Mutations in a nanobody directed at a Spiroplasma HMA domain-containing protein

The site on this target poses a problem of mixed chemistry. Its helices carry lysine, arginine and glutamine, while the neighbouring loops place nonpolar side chains among polar and acidic ones, and a binder must accommodate both surfaces at once. The target is an HMA domain-containing protein from an unclassified Spiroplasma, possibly a single domain of it, and the binder is a 120-residue nanobody. All structures and effects on binding described here are computational estimates, and none has been measured.

Target sequence: MTLVKIHVPELICSSCSMAIEKRLKKIPNIEFQIGIVTRTVKITYDETLVTKEVIFQQIKKAGYDFDEIATEQL

Starting nanobody: EVQLVESGGGLVQAGGSLRLSCAASGFTGTIYIATWYRQAPGKEREWVAAINSGGRTVYADSVKGRFTISRDNSKNTVYLQMNSLKPEDTAVYYCNVLILDSSGDIDPYWGQGTQVTVSS

The two are predicted to dock like this:
């Protein structure tokens, strides 16, 4: 499992978080926490199944730019 | 139109084996991840096993060593070999495929489910 943390400047409301959730929920063995106040998303994913690049592509497809803060193997 | 056809379910005695199949058709792109889920009566659907496009596999602890997921890319078909079956494996088994297209979109598709019943 790998934890990635991103900052999403445009994450300002619950509808924004729902759009991100809708796309991330499609991926098996994924957990995520969305902090609207901090405008951050913490994503725990199974690197055996999915790459960080595909996860990031889903955030961009939801319509949001982001900056990677950290990536950590757990 | 994307179609998933699940087969191979049935009634089997405890300790027996079944092989489930999930044949996918009607799409362009790649099956990026195929996943088997199951849902027993009165319980939430649970994840069982997954395989990605590179053939890497992951299993739920409850099925490790007994179940094997595999795929045949030439037939766009995913399999679940279930050995040493237990009554607690009784559930409707669902195939899910996540198709990655050339634009980078991932789209999930679900089968209708196949019943597996394990009698003691």
């Amino acid at each position: 499992m790998t934890l990635v943390k991103i900052h999403v400047p445009e994450l300002i409301c619950s509808s924004c978080s729902m759009a991100i959730e809708k796309r991330l929920k499609k991926i098996p063995n994924i957990e995520f926490q969305i902090g609207i106040v901090t405008r951050t998303v913490k994503i725990t994913y199974d690197e055996t199944l999915v790459t960080k690049e595909v996860i990031f592509q889903q955030i961009k497809k939801a319509g949001y730019d982001f900056d990677e803060i950290a990536t950590e193997q757990l | 139109e994307v179609q998933l056809v699940e087969s191979g379910g049935g009634l089997v005695q405890a300790g027996g084996s079944l092989r489930l199949s999930c044949a996918a058709s009607g799409f362009t792109g790649t099956i990026y991840i195929a996943t088997w889920y199951r849902q027993a009566p009165g319980k939430e659907r649970e994840w069982v096993a997954a395989i990605n496009s590179g053939g890497r596999t992951v299993y739920a602890d409850s099925v490790k060593g007994r179940f094997t997921i595999s795929r045949d890319n030439s037939k766009n078909t995913v399999y679940l070999q279930m050995n040493s079956l237990k009554p607690e494996d009784t559930a409707v088994y669902y195939c899910n495929v996540l198709i990655l297209d050339s634009s980078g979109d991932i789209d999930p598709y679900w089968g209708q489910g196949t019943q597996v019943t394990v009698s003691s």

Residues are numbered sequentially along each chain, without an antibody numbering scheme. In the starting model, the binder's CDR1, CDR2 and framework residue W47 lie mainly against the target loops containing P28, N29, T48, L49 and V50. CDR3 meets the target's helical residues R23, K26, Q58 and K61. Each candidate is made from the best design so far, and its mutations are discarded unless it takes that design's place.

(1) In the D105L variant, predicted recognition of the target is poorer than in the starting design. The CDR3 aspartate forms salt bridges with target R23 and K61. Leucine gives these up and lies against target V54 and Q57, with a backbone hydrogen bond to K61. Binder Y32, V58 and L98 each lose packing while other residues gain some, suggesting that the larger side chain shifts the fit unfavourably.

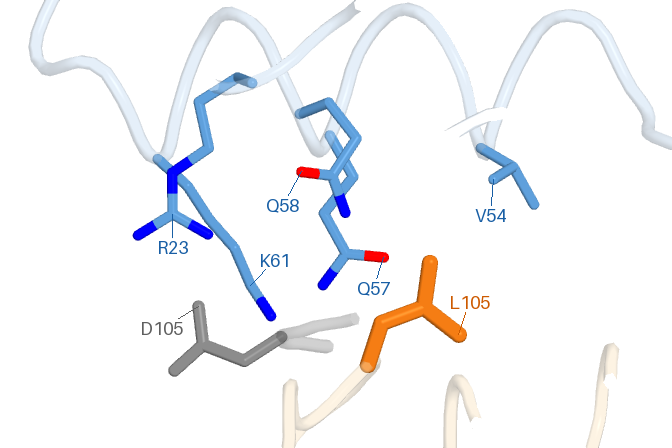
D105L beside target R23, V54, Q57, Q58 and K61, with the old side chain gray, the new one orange and target residues blue. The close-ups each come from a single predicted structure, whose polar contacts are dashed; the discussion ignores those that don't recur across predictions.

(2) A34M in CDR1 with D105A in CDR3 is predicted to strengthen binding, and both mutations are carried forward. Neither residue at binder position 34 touches the target steadily. A105 still rests against target K61, and binder T35, W47 and A50 gain contact with target P28, although V58 and L98 lose some packing. The salt bridges are evidently dispensable here. Alanine may fit where leucine is too bulky, but an indirect contribution from M34 cannot be excluded.

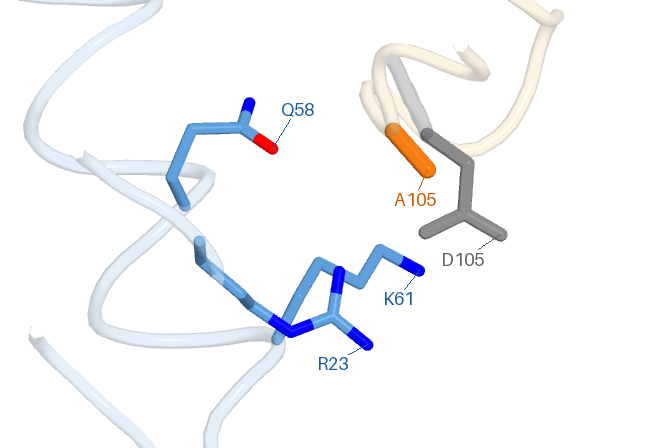
D105A with target R23, Q58 and K61.

(3) Against the target, L98I in CDR3 makes for a worse predicted binder. Leucine packs against target K26, whereas isoleucine only grazes K26, I27 and P28. Binder T35 also loses target P28, and binder I106 loses its backbone hydrogen bond to K26. The two side chains are isomers, so shape is the likely cause: isoleucine branches closer to the backbone.

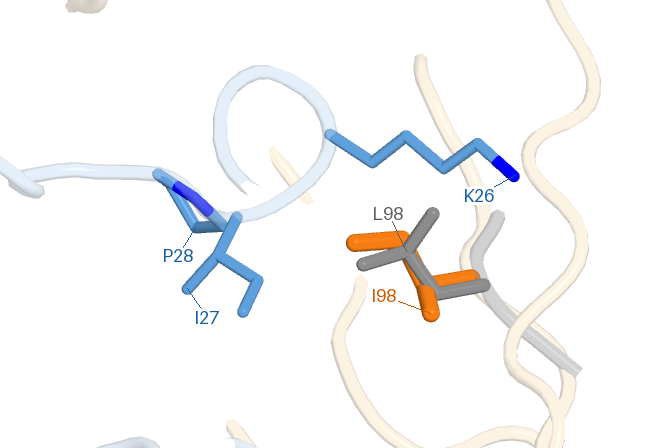
L98I with target K26, I27 and P28.

(4) With G54D in CDR2, predicted affinity for the target increases, and the mutation is kept. Neither glycine nor aspartate makes a lasting target contact, so direct interactions do not explain the gain. Elsewhere, binder V58 regains target T48 and binder I106 adds a backbone hydrogen bond to target Q58, which may reflect a small change in how the loops sit.

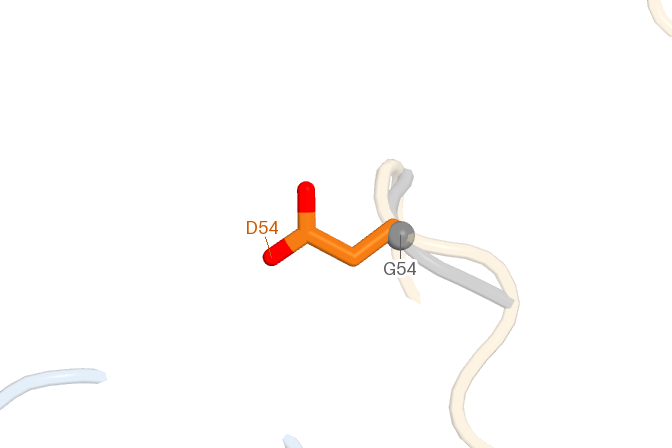
G54D, with no target residue close enough to be drawn.

(5) The variant with N52D and R56K in CDR2 and L98Y in CDR3 looks like a far worse binder than the best design so far, with no reliably predicted complex. Binder N52 normally hydrogen-bonds to the backbone of target T48 and L49, while R56 lies against T48 and L98 against K26. Aspartate lacks asparagine's donor group and tyrosine needs more room than leucine, but the effects cannot be separated.

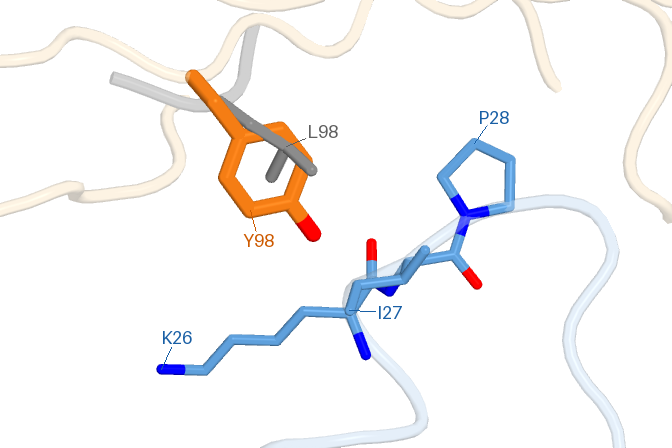
L98Y with target K26, I27 and P28, the variant being superimposed on the earlier design's pose.

(6) In the variant with I33W in CDR1 and V58T in CDR2, predicted recognition is much poorer, and the binder's placement becomes uncertain. Binder I33 and V58 both cover target L49, with I33 also reaching P28 and V58 reaching T48. Tryptophan may crowd this largely nonpolar patch, and threonine introduces a hydroxyl beside it. Either could be responsible.

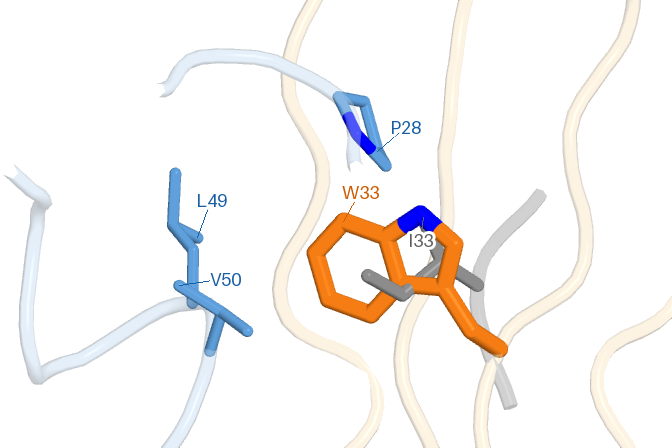
I33W with target P28, L49 and V50.

(7) I51L in CDR2 with S103F and I106V in CDR3 weakens predicted binding. Binder position 51 only brushes target L49 in either form. F103 keeps the backbone hydrogen bond to target K61 but lacks the one made by the serine side chain. The shorter V106 holds target Q58 but loses I27, V54 and the backbone bond to K26. A new salt bridge from binder D107 to target K26 apparently does not offset these losses and reduced packing elsewhere.

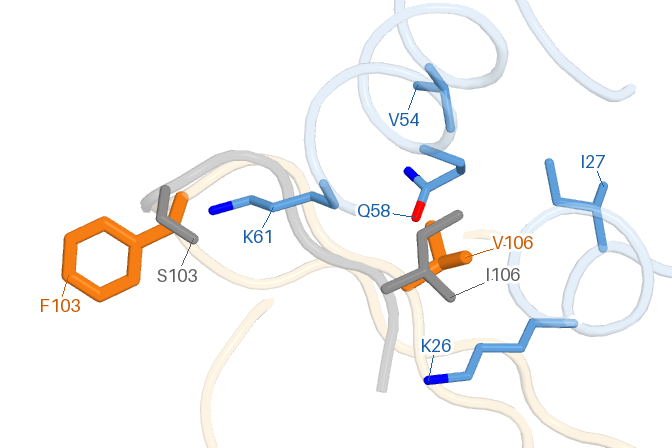
I106V and S103F with target K26, I27, V54, Q58 and K61.

(8) R56A in CDR2 with L98N in CDR3 makes for a far worse predicted binder. Alanine scarcely reaches target T48, against which the arginine lies. N98 trades packing on target K26 for a hydrogen bond to its backbone and contact with P28. Binder D107 again pairs with K26, but binder I106 loses its bond to that residue, and W47 and V58 lose contacts. The new polar interactions seem a poor exchange for the lost fit.

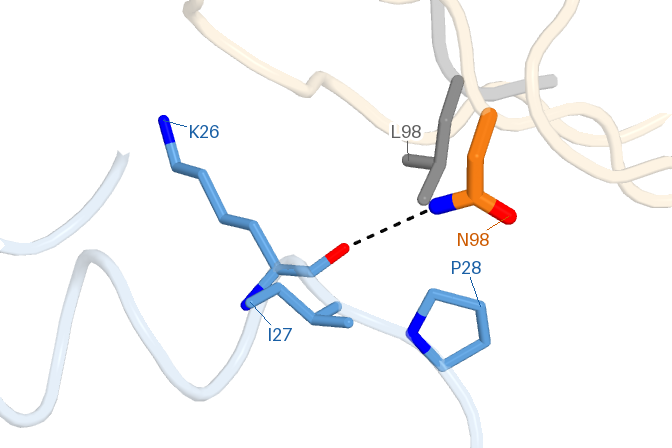
L98N with target K26, I27 and P28.

(9) With A50V and T57S in CDR2, predicted affinity decreases sharply. Binder V50 touches target P28 and L49 just as alanine does, and S57 gives up only a marginal contact with target T48. However, binder W47, V58 and L98 lose packing on target P28, T48 and K26, respectively. Valine's extra bulk may hold the surfaces apart, although the serine could also alter the loop.

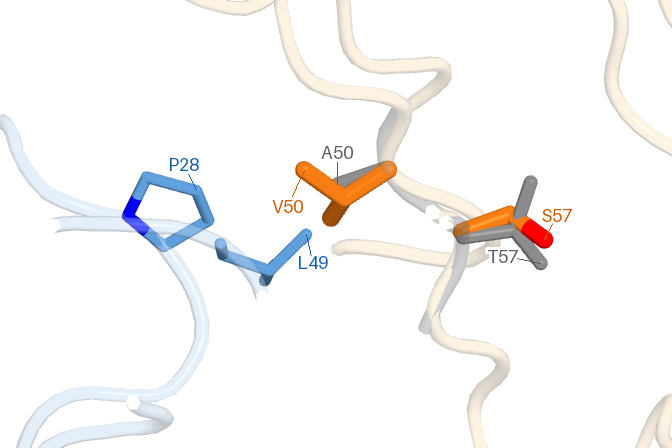
A50V and T57S with target P28 and L49.

(10) The variant with N52Q and R56M in CDR2 and L100V in CDR3 looks like a much worse binder, and the prediction settles on no dependable arrangement. Binder L100 is peripheral, only skimming target Q57, whereas N52 and R56 engage the loop around target T48. Glutamine retains the amide but may be too long for the same backbone hydrogen bonds. As in candidate 5, positions 52 and 56 change together, so neither is singled out.

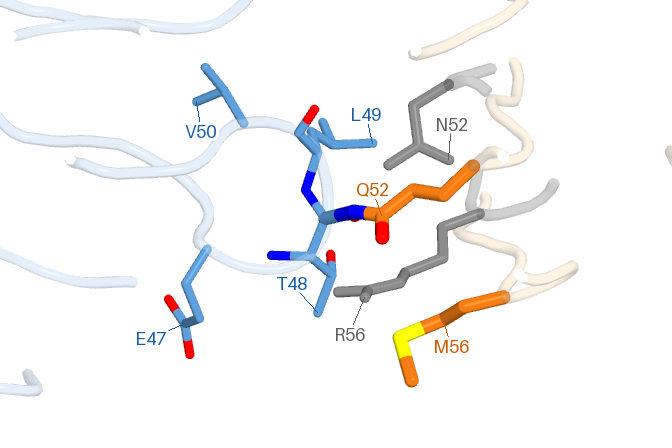
N52Q and R56M with target E47, T48, L49 and V50.

(11) In the variant with I33Y, R56F and L98Y, one mutation in each CDR, predicted recognition is far poorer and no credible complex emerges. Aromatic rings replace the side chains that meet target P28 and L49, T48, and K26, respectively. Together with candidates 5 and 6, this suggests limited room for rigid, bulky groups, without showing which position is least tolerant.

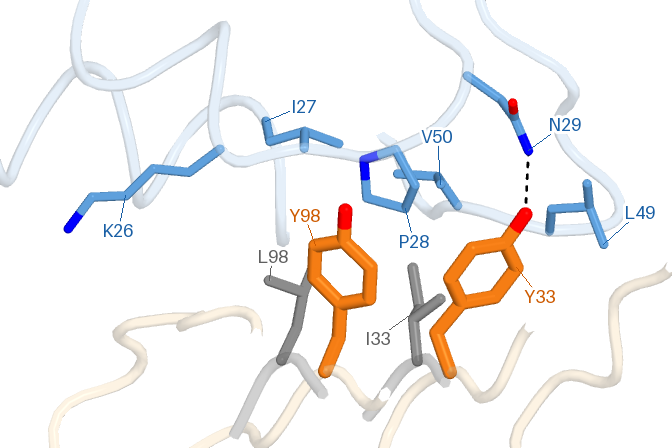
I33Y and L98Y with target K26, I27, P28, N29, L49 and V50.

(12) L98N with S103Y, both in CDR3, is predicted to weaken binding. N98 again bonds to the backbone of target K26 and touches P28, while Y103 retains only the backbone bond to target K61. Binder Y32, I106 and D107 gain polar contacts, but I106 loses its bond to K26 and W47 loses P28. The decline is smaller than in candidate 8, which shares L98N, hinting that R56A is costlier than S103Y.

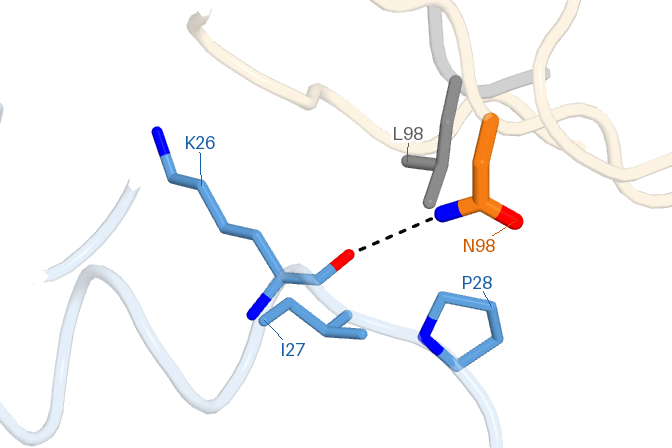
L98N with target K26, I27 and P28.

(13) Y32T in CDR1 with L100R and G104P in CDR3 makes for a far worse predicted binder, with no well-defined placement. Threonine is probably too small to cover target V50 and V54 as the tyrosine ring does. Proline restricts the backbone where binder G104 hydrogen-bonds to target Q58, and R100 adds positive charge near an already basic surface. Any of these could contribute.

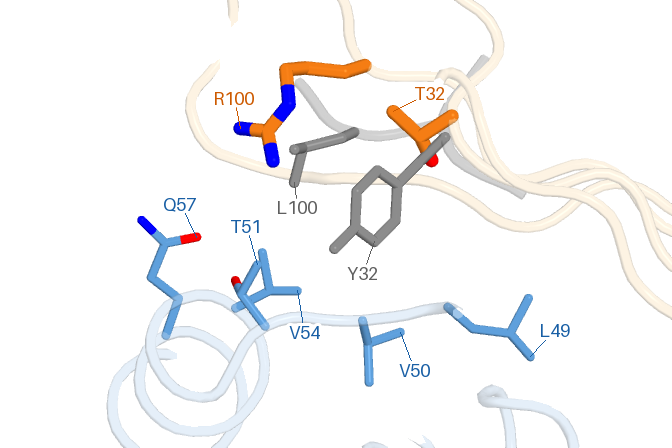
Y32T and L100R with target L49, V50, T51, V54 and Q57, the variant being overlaid on the earlier design's pose.

(14) With T35F in CDR1 and I106Q in CDR3, predicted affinity falls steeply, and the complex cannot be modelled with confidence. Binder T35 sits against target P28, where phenylalanine may not fit. Binder I106 packs against target I27, V54 and Q58, a partly hydrophobic surface that probably suits a polar amide less well.

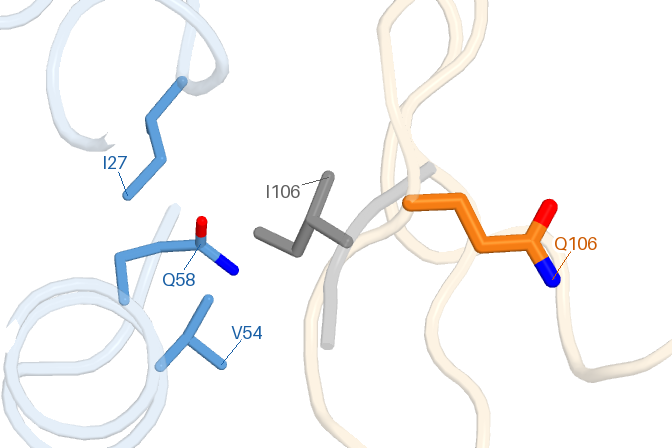
I106Q with target I27, V54 and Q58.

(15) The variant with Y32F, V58I and I106L, one mutation in each CDR, looks like a better binder in the prediction and becomes the best design so far. F32 still covers target V50 and V54, without tyrosine's hydrogen bond to the backbone of target T51. Binder I58 keeps target T48 and L49 and extends to N29 and D46. L106 loses target V54 but retains I27, Q58 and its backbone bonds to K26 and Q58. The wider reach of I58 is a plausible source of the gain, though it is not tested alone.

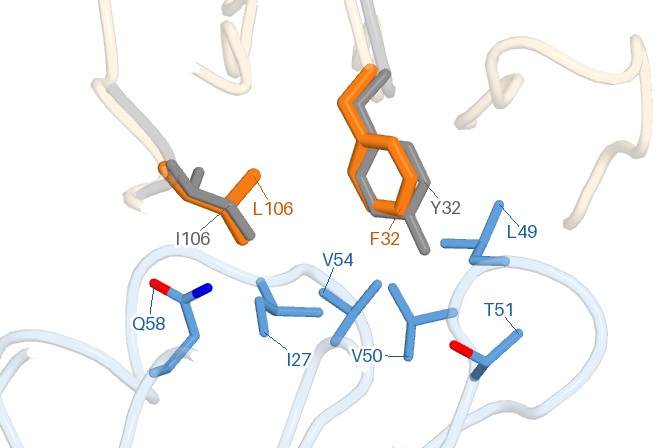
I106L and Y32F with target I27, L49, V50, T51, V54 and Q58.

(16) In the variant with F32L in CDR1, T57K in CDR2 and P108R in CDR3, predicted recognition is much poorer. L32 hardly reaches target V50 and V54, and binder position 57 remains marginal. R108 keeps contact with target K26 and adds a hydrogen bond to the backbone of K25, but brings positive charge beside both lysines. Binder T35 and W47 lose target P28, and I58 loses N29. Removing the ring at position 32 is one likely cause.

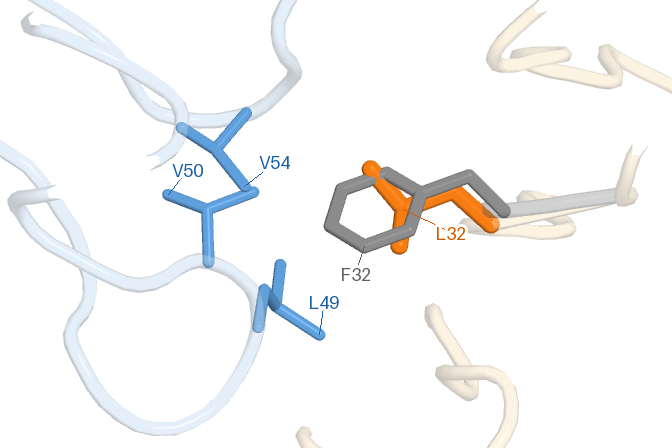
F32L with target L49, V50 and V54.

(17) T35M in CDR1 is predicted to weaken binding greatly, leaving no trustworthy model of the complex. Here a single mutation is responsible. Threonine fits against target P28, and the longer methionine presumably overfills that space, as the phenylalanine of candidate 14 may also do.

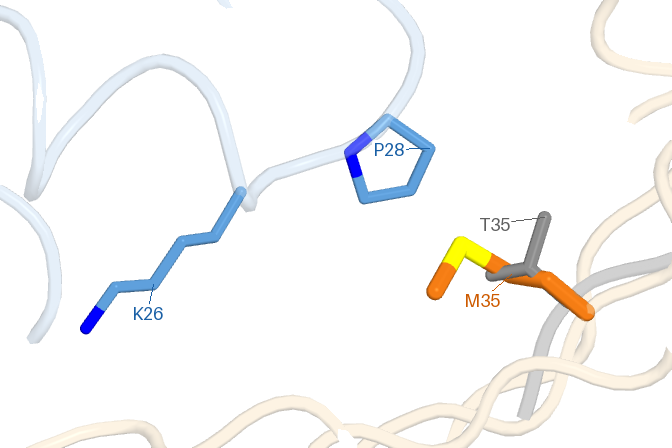
T35M with target K26 and P28.

(18) L106T in CDR3 makes for a far worse predicted binder, again without a reliable placement. Leucine packs against target I27 and Q58 while its backbone bonds to K26 and Q58. Threonine is shorter and more polar, and probably cannot anchor this stretch of the loop. That reading also fits the valine and glutamine of candidates 7 and 14.

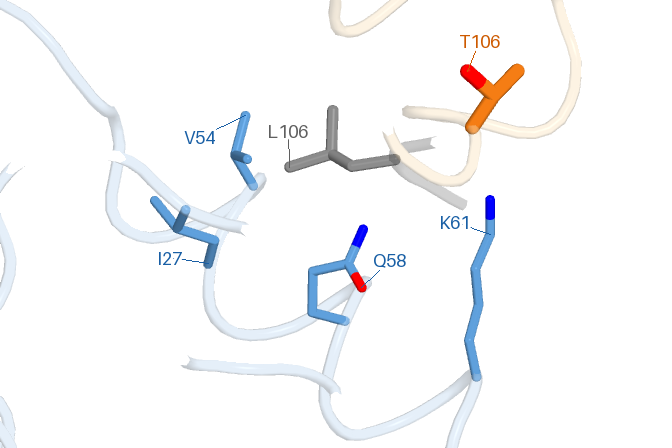
L106T with target I27, V54, Q58 and K61.

(19) With I33L in CDR1 and I58V in CDR2, predicted affinity decreases. L33 meets target P28 and L49 as isoleucine does. Binder V58 keeps target D46, T48 and L49 but no longer reaches N29, and binder N52 loses both its packing and its hydrogen bond with L49. The result is consistent with a preference for isoleucine at position 58, although I33L may share the cost.

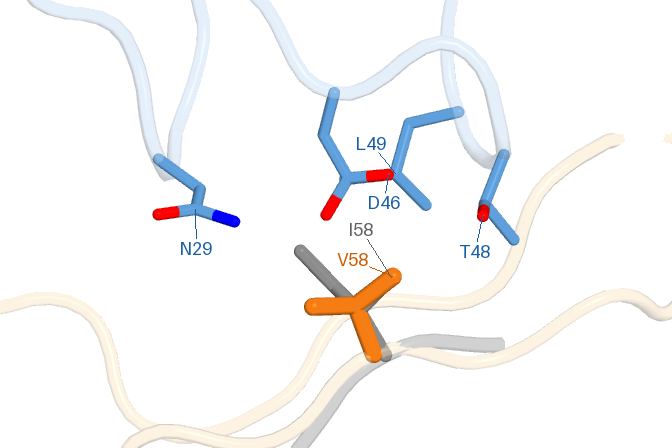
I58V with target N29, D46, T48 and L49.

The best design overall is candidate 15, which carries Y32F, A34M, G54D, V58I, D105A and I106L. Its interface is modelled with confidence, and it is predicted to bind far better than the starting nanobody.

Final sequence: EVQLVESGGGLVQAGGSLRLSCAASGFTGTIFIMTWYRQAPGKEREWVAAINSDGRTIYADSVKGRFTISRDNSKNTVYLQMNSLKPEDTAVYYCNVLILDSSGALDPYWGQGTQVTVSS

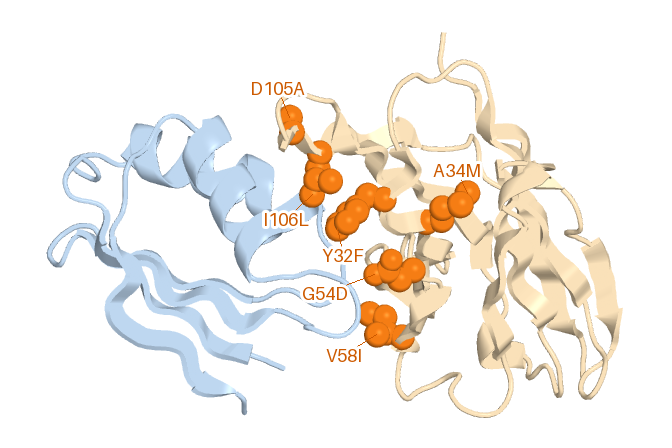
The final complex, with the target pale blue, the binder pale orange and side chains that differ from the start as orange spheres.

Against this target, the predictions favor close-fitting, mostly nonpolar side chains supported by hydrogen bonds involving backbone groups. The clearest evidence, from single mutations, is for compact threonine at binder position 35 against target P28, leucine at 98 against K26 and I27, and a sizeable aliphatic residue at 106 against I27 and Q58. Aspartate is favored over glycine at binder position 54, despite making no steady contact.

Combined mutations give less certain support for an aromatic ring at binder position 32 over target V50 and V54, and for I33, A50 and I58 around target L49. They also favor retaining binder N52 and R56 on the loop at target T48, and the small residues S103, G104 and A105 beside target Q58 and K61. The changes to avoid, on these predictions, are added bulk at binder positions 33, 35, 50 and 98, short or polar residues at 106, and new polar contacts gained at the expense of packing.